The target is a cytochrome P460 domain-containing protein from the Terrabacteria group.

Target sequence: MKRGLLSGVVAMSALALAAGLNGVPAKYAEYAGWEVVADKGLPMGGPHAGPGKVVYANPVAAKDWKSGKPLALGSIVVKTAGPASAPTLLAVMEKRQSGWYYEEYFPEGGKYLLKFGGPNNQGLCVGCHTGAKAKDYLFTRP

The binder is an 85-residue minibinder that starts from this sequence: NKELKKILKRAGENGAKYIYEKYKKEVKETGKPLTEEEIEEIVKHMEENLNFILKIHGVEGDEEFKKIAKELLEFLRKLLRELMQ

This is the structural model for those sequences.
């Protein structure tokens, strides 16, 4: 296995599966324990279409969510549609050294598959989110 | 519908320019132009994204949406070919 996590891989994989989101990296699948930063008045339509949308922010992202300033390195923001325990889509933004990194997962065949974003597929995500540049690329920030 | 077409066109055009600028910087820093194979792989990823968007919105048979997707892919391809030189 070619991952910097060789030690502890089994334990981290089990935690991801215990979160009920097979196929989603563990660090993104932990959203259920994070602060909900938006859940009222979110439109059902648009690029991330679906009912019951919720936006979760990990502790790093939540700290400065309303500050008007760019979120710190290590911020992770997850948007779900549908039930929290079995979302019909799961959109991820993670603040990395080079800026925001994007992934979006959809359920298929009992697991979640990466359908947008990823290491070699950022263009369309960036293309849309540039419209929220004034809010650090996060449409749902105040 | 009309609003989704506008969003897709804008997101796709901005996305293509972002991809172009990213690889332009890489080519300048490494001195290695893009190959035709690399360009087609990049374009294929965007094509897969566009096709999936059309599918999940129930418009994959819509000729206007298909034309928009095709034009976005050709725009991206045109930009990236400038980096083969």
């Amino acid at each position: 296995m070619k991952r910097g996590l060789l030690s502890g891989v089994v334990a981290m994989s089990a935690l991801a599966l215990a979160a009920g989101l097979n196929g989603v990296p563990a660090k993104y699948a932990e959203y259920a324990g994070w602060e909900v930063v938006a859940d009222k008045g979110l439109p059902m339509g648009g690029p991330h279409a679906g009912p019951g949308k919720v936006v979760y922010a990990n502790p790093v992202a939540a700290k400065d969510w309303k500050s008007g300033k760019p979120l710190a390195l290590g911020s992770i923001v997850v948007k779900t549609a549908g039930p929290a325990s079995a979302p019909t889509l799961l959109a991820v933004m993670e603040k990395r050294q080079s800026g925001w990194y994007y992934e979006e997962y959809f359920p298929e065949g009992g697991k979640y598959l990466l359908k947008f974003g990823g290491p070699n597929n950022q263009g369309l995500c960036v293309g849309c989110h540039t419209g929220a540049k004034a809010k650090d690329y996060l449409f749902t920030r105040p | 519908n009309k609003e989704l077409k506008k969003i897709l066109k804008r997101a796709g055009e901005n996305g293509a320019k972002y991809i172009y600028e990213k690889y332009k910087k890489e080519v300048k820093e490494t001195g290695k132009p893009l190959t035709e194979e690399e360009i087609e792989e990049i374009v294929k990823h965007m094509e897969e994204n566009l096709n999936f968007i059309l599918k999940i919105h129930g418009v994959e048979g819509d000729e206007e949406f298909k034309k928009i997707a095709k034009e976005l892919l050709e725009f991206l391809r045109k930009l990236l070919r400038e980096l083969m030189q």

The site on the target combines a helical stretch (Q122, G123, L124, V126, G127, C128, T130 and G131), a strand surface (F106, K115 and F116) and two loop segments, one carrying G45, G46, P47 and A49 and the other G117, P119, N120 and N121. All structures and outcomes here come from computation, and none is measured. Each variant is compared with the parent sequence, meaning the best design up to that point.

## Variant 1: I19V

The I19V change in binder helix 1 leaves predicted affinity about the same. Isoleucine rests against target G123, while valine, one carbon shorter, only grazes it. Close contact here therefore seems to contribute little. The parent sequence keeps I19.

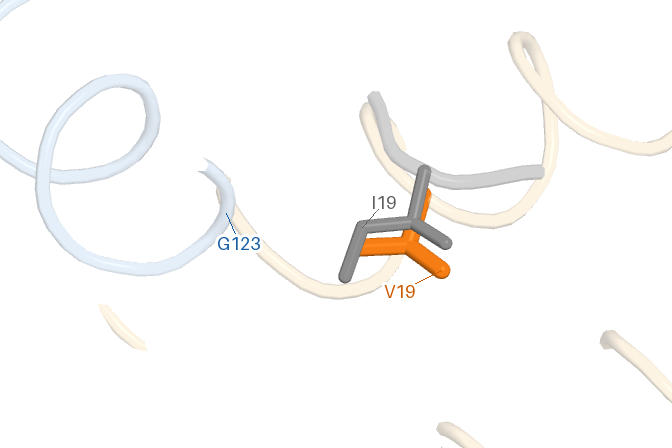
Binder change I19V beside target G123, with the old side chain in gray, the new one in orange and the target in blue. Only one of the repeated predictions is pictured each time, with dashes for its possible hydrogen bonds; only those that persist from model to model count as bonds in the text.

## Variant 2: N14F

With N14F in helix 1, computed binding goes down sharply. Binder N14 lies against G127 in the target helix, and the variant has no reliably modelled position on the target. Because glycine lets a neighboring helix approach closely, a phenyl ring may be too bulky for this spot. N14 stays.

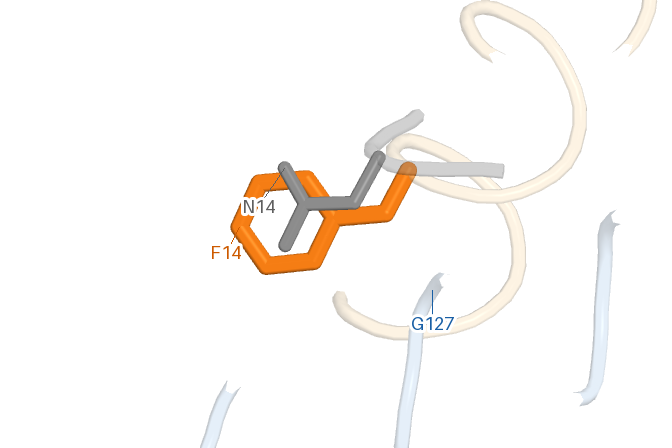
Binder change N14F next to target G127.

## Variant 3: M46I and F52Y

Combining M46I and F52Y in helix 2 causes a large decrease in predicted affinity. In the parent sequence, M46 has no consistent target contact, whereas F52 sits against target F106, K115 and F116.

The variant yields no dependable complex. The tyrosine hydroxyl may be costly to bury, or the branched isoleucine may disturb the binder's own packing, but the two effects cannot be separated. Neither change is kept.

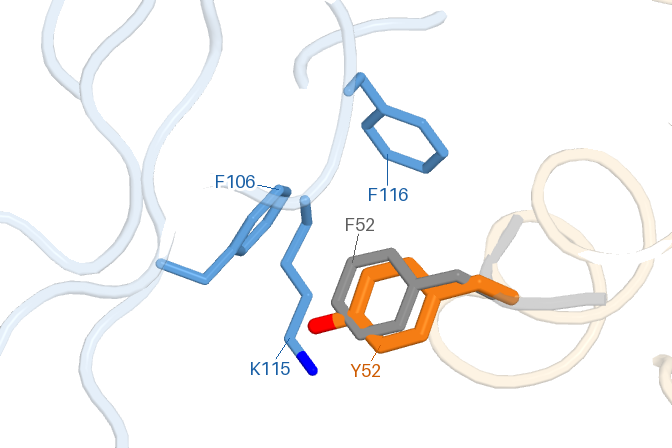
Binder change F52Y with target F106, K115 and F116.

## Variant 4: H45E

Predicted affinity decreases with H45E in helix 2. Binder H45 brushes the target loop at N120 and N121, and the placement of the glutamate variant is uncertain. A negative charge may suit this loop poorly, although such light contacts do not establish a cause. The parent sequence retains H45.

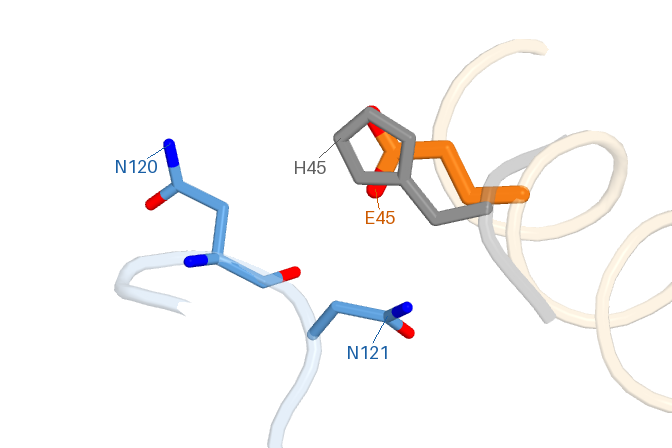
Binder change H45E near target N120 and N121.

## Variant 5: G15Y

G15Y in helix 1 makes computed binding go down. Binder G15 lies just within reach of target G123, L124 and G127, and with tyrosine there the binder finds no well-defined position. The absence of a side chain probably allows the two helices to sit close together. The change is dropped.

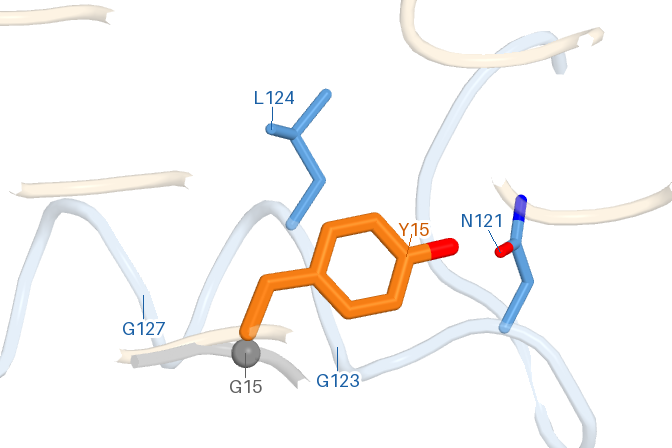
Binder change G15Y among target N121, G123, L124 and G127.

## Variant 6: G15I

At the same position, G15I brings a large decrease in predicted affinity. Glycine's light contacts with target G123, L124 and G127 again give way to an uncertain complex.

Both replacements are consistent with a tight space, but size alone cannot explain why the smaller isoleucine fares worse than tyrosine. Its branching next to the backbone may be harder to accommodate. G15 remains.

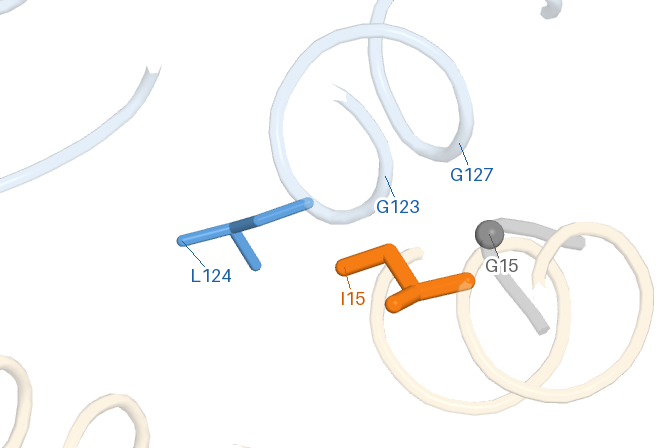
Binder change G15I facing target G123, L124 and G127.

## Variant 7: Y18N and I53M

Computed binding goes down steeply when Y18N in helix 1 accompanies I53M in helix 2. In the parent sequence, Y18 covers target Q122, G123 and V126, and I53 meets target F116 and L124.

No trustworthy arrangement emerges for the variant. Asparagine offers much less surface than tyrosine and methionine is more flexible than isoleucine, so either could loosen the fit. Both are discarded.

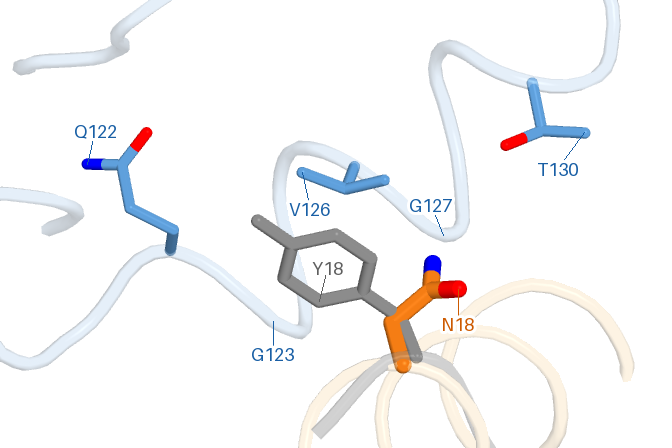
Binder change Y18N with target Q122, G123, V126, G127 and T130.

## Variant 8: I19N and F52G

Pairing I19N in helix 1 with F52G in helix 2 decreases predicted affinity. Binder I19 contacts target G123 and binder F52 contacts target F106, K115 and F116, but their replacements cannot be placed reliably.

Glycine removes the aromatic ring and tends to destabilize helices, while asparagine puts a polar group at a nonpolar contact. Either or both may be responsible, and the parent sequence is unchanged.

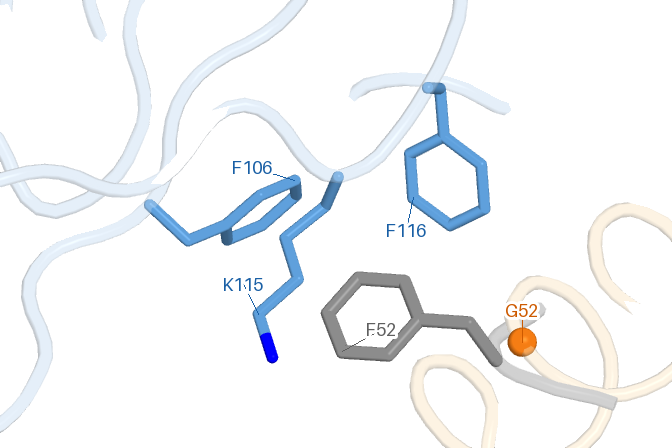
Binder change F52G opposite target F106, K115 and F116.

## Variant 9: Y18V and H57T

With Y18V in helix 1 and H57T in helix 2, predicted affinity decreases greatly. Binder Y18 lies across target Q122, G123 and V126, while binder H57 only skims target G46, P47 and A49.

The variant's binding mode is unresolved. Both new residues are smaller and branch near the backbone, which may cost reach and helix stability. This is the second large loss involving Y18, though neither isolates it. The pair is not carried forward.

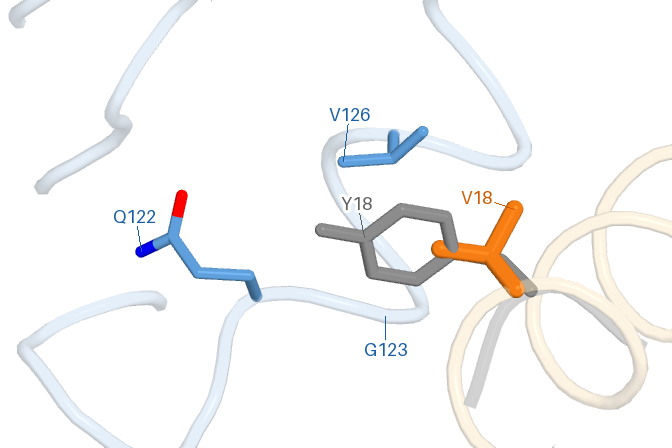
Binder change Y18V alongside target Q122, G123 and V126.

## Variant 10: I53F

With I53F in helix 2, computed binding goes up sharply. Isoleucine contacts target F116 and L124, whereas phenylalanine keeps F116 and reaches P47 in place of L124. Nearby, binder I56 gains contact with target F116, and binder H57 forms a hydrogen bond to the backbone of target P47.

Aromatic rings pack well against both proline and other aromatic rings, so the gain plausibly comes from bridging the target's loop and strand. I53F enters the parent sequence.

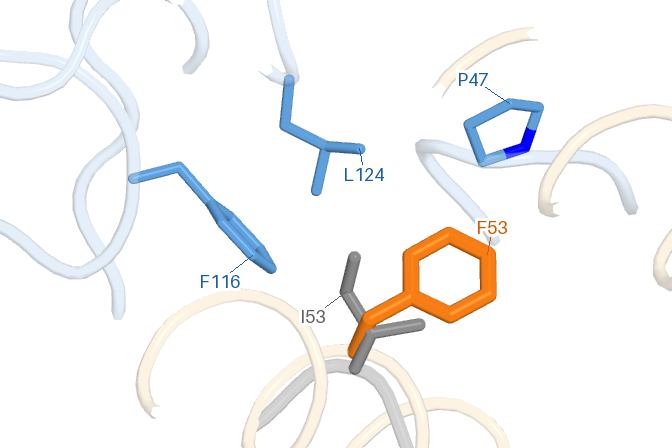
Binder change I53F with target P47, F116 and L124.

## Variant 11: G12M

Predicted affinity holds steady with G12M in helix 1. Glycine makes only marginal contact with target L124, and methionine settles against it. There appears to be room for a side chain here, unlike at binder position 15, but the added nonpolar contact brings no clear benefit. The parent sequence keeps G12.

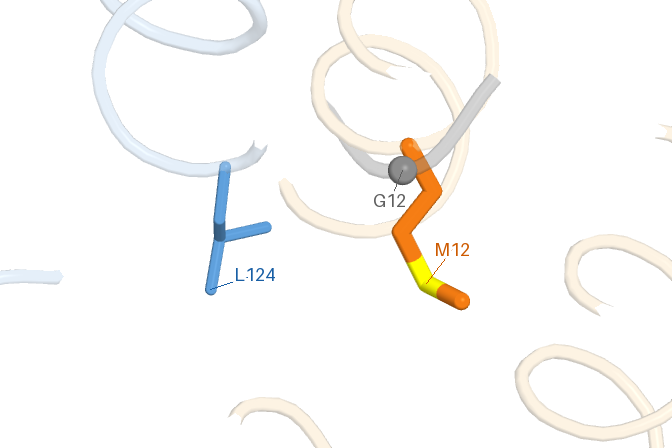
Binder change G12M beside target L124.

## Variant 12: N49G

N49G in helix 2 leaves computed binding essentially level. Asparagine lies against target F116 and hydrogen-bonds to N121, while glycine has only faint contact with F116, N121 and L124.

Elsewhere, binder H45 gains contact with target N120, binder Y18 loses target G123, and binder H57 loses its hydrogen bond to the target P47 backbone. The contacts do not readily explain why these losses cost so little. N49 is retained.

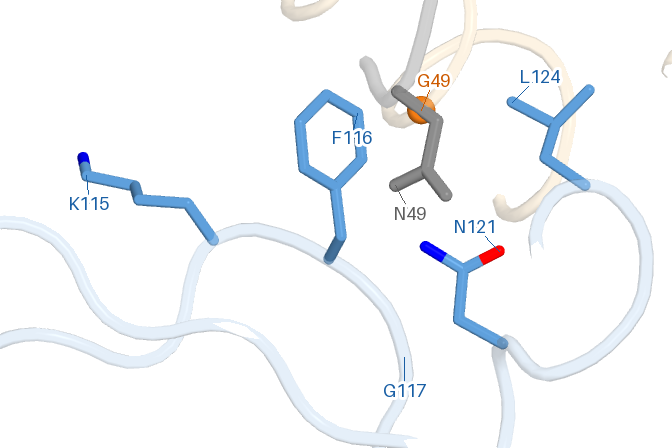
Binder change N49G among target K115, F116, G117, N121 and L124.

## Variant 13: N14F and H45K

Together, N14F in helix 1 and H45K in helix 2 produce a large decrease in predicted affinity. In the current parent sequence, N14 both touches target G127 and hydrogen-bonds to its backbone, and H45 lightly contacts target N120 and N121.

The variant cannot be positioned with confidence. Phenylalanine's side chain cannot make that hydrogen bond, and N14F alone causes a large loss in variant 2, so it may suffice here. The effect of H45K is unknown, and neither change is adopted.

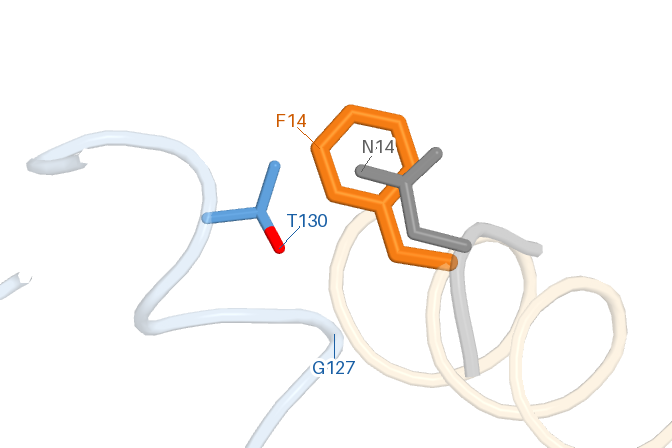
Binder change N14F near target G127 and T130.

## Variant 14: M46F

Predicted affinity increases with M46F in helix 2. Methionine scarcely reaches target L124, whereas phenylalanine rests against it. Binder H45 gains contact with target N120 and a backbone hydrogen bond to N121, and binder N49 gains a hydrogen bond to the backbone of target G117. Binder Y18 loses contact with target G123.

The rigid ring probably fills nonpolar space beside the leucine and may help seat helix 2 against the adjacent loop. M46F joins I53F in the parent sequence.

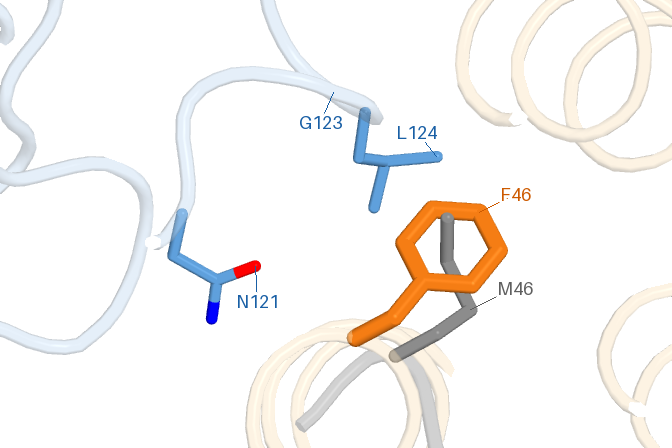
Binder change M46F with target N121, G123 and L124.

## Variant 15: N49Q

Computed binding goes down with N49Q in helix 2. Asparagine contacts target F116 and N121, and hydrogen-bonds to N121 and to the backbones of K115 and G117. Glutamine preserves both packing contacts but only the G117 hydrogen bond.

Binder H45 also loses its contact with target N120 and its backbone hydrogen bond to N121, although binder Y18 regains target G123. The extra methylene may push the amide out of register with the loop. N49 stays.

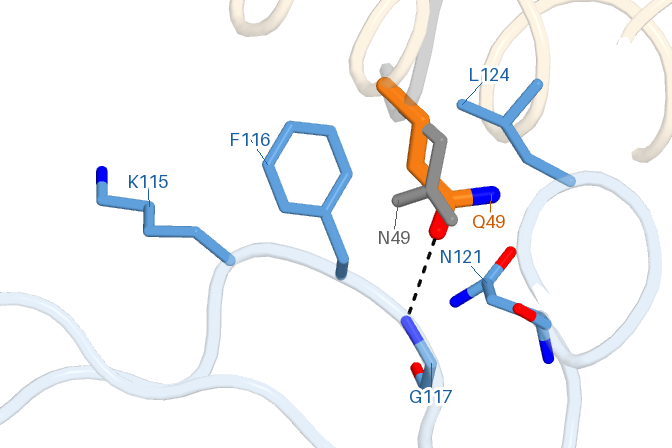
Binder change N49Q among target K115, F116, G117, N121 and L124.

## Variant 16: R10F and H57N

Combining R10F in helix 1 with H57N in helix 2 increases predicted affinity. Arginine only grazes target G127, while phenylalanine lies against C128 and G131. At binder position 57, histidine's contact with target P47 gives way to an asparagine that touches G46 and hydrogen-bonds to its backbone. Binder N49 gains contact with target L124, and target P47 gains binder I56 as a partner while losing binder I7.

A flat ring may suit the small residues of the target helix, and a short amide may suit the accessible loop backbone. Neither change is tested alone, so the gain belongs to the pair, and both are carried forward.

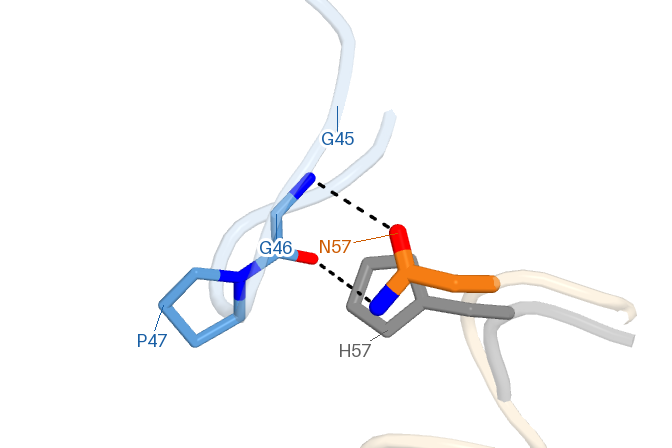
Binder change H57N beside target G45, G46 and P47.

## Variant 17: N49Q

In the updated parent sequence, N49Q decreases predicted affinity. Glutamine keeps asparagine's contact with target F116 and its hydrogen bond to the G117 backbone. It exchanges target L124 for N121 as a packing partner, and its other backbone hydrogen bond moves from K115 to N121.

Meanwhile, binder H45 loses its contacts with target N120 and N121, including the backbone hydrogen bond. Since glycine is tolerated here in an earlier parent sequence, the repeated loss may reflect a longer side chain displacing its neighbor more than any one missing bond. The change is not kept.

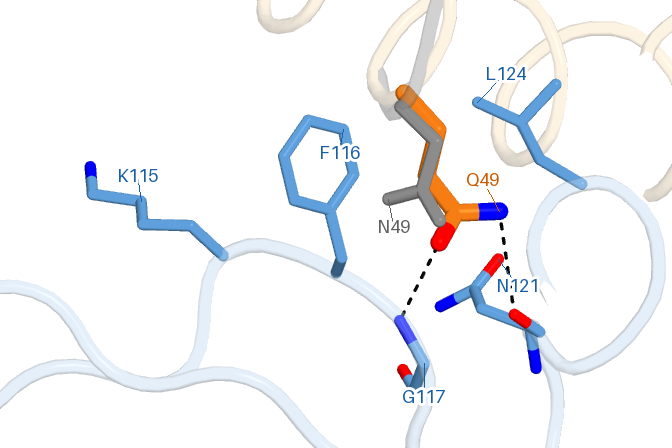
Binder change N49Q with target K115, F116, G117, N121 and L124.

## Final design

Variant 16 is the best design overall. It carries R10F, M46F, I53F and H57N, and its predicted affinity is far higher than that of the starting sequence, with a confidently modelled interface.

Final sequence: NKELKKILKFAGENGAKYIYEKYKKEVKETGKPLTEEEIEEIVKHFEENLNFFLKINGVEGDEEFKKIAKELLEFLRKLLRELMQ

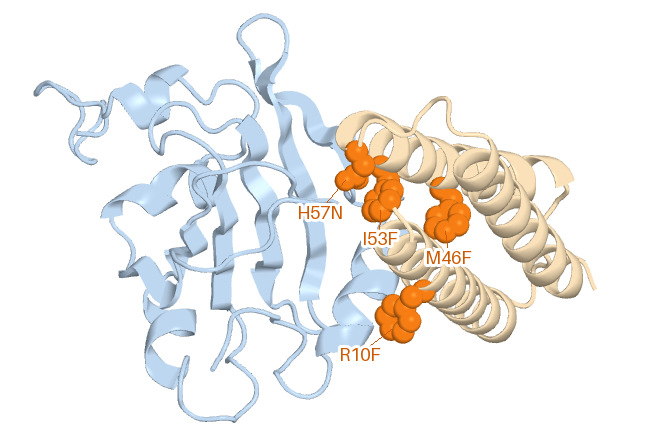
The whole final complex, with the target in pale blue, the binder in pale orange and the side chains that differ from the start as orange spheres.

## What this target wants from a binder

The predictions favor an aromatic, nonpolar face on binder helix 2. F53 bridges target P47 and F116 and gives the largest gain, while F46 adds a further gain at target L124, which binder L50 also contacts. Binder F52 and I56 cover target F106 and F116. Around this core, the favored polar residues are H45 at target N120 and N121, N49 at the backbones of target K115 and G117, and N57 at the backbone of target G46.

On helix 1, the predictions favor a close fit to the glycine-rich target helix, with glycine at binder position 15, A11 against target C128 and a compact N14 against target G127. Aromatic rings flank this region, Y18 on target Q122 and V126 and F10 on target C128 and G131. Support for F10, Y18, F52 and N57 comes only from paired changes and is less certain. Binder positions 12 and 19 tolerate methionine and valine, respectively, without benefit.

For computed binding, the changes to avoid are bulky side chains at binder positions 14 and 15, glutamate at 45 and the longer amide at 49. Shrinking the aromatic residues at 18 and 52 is probably unfavorable as well.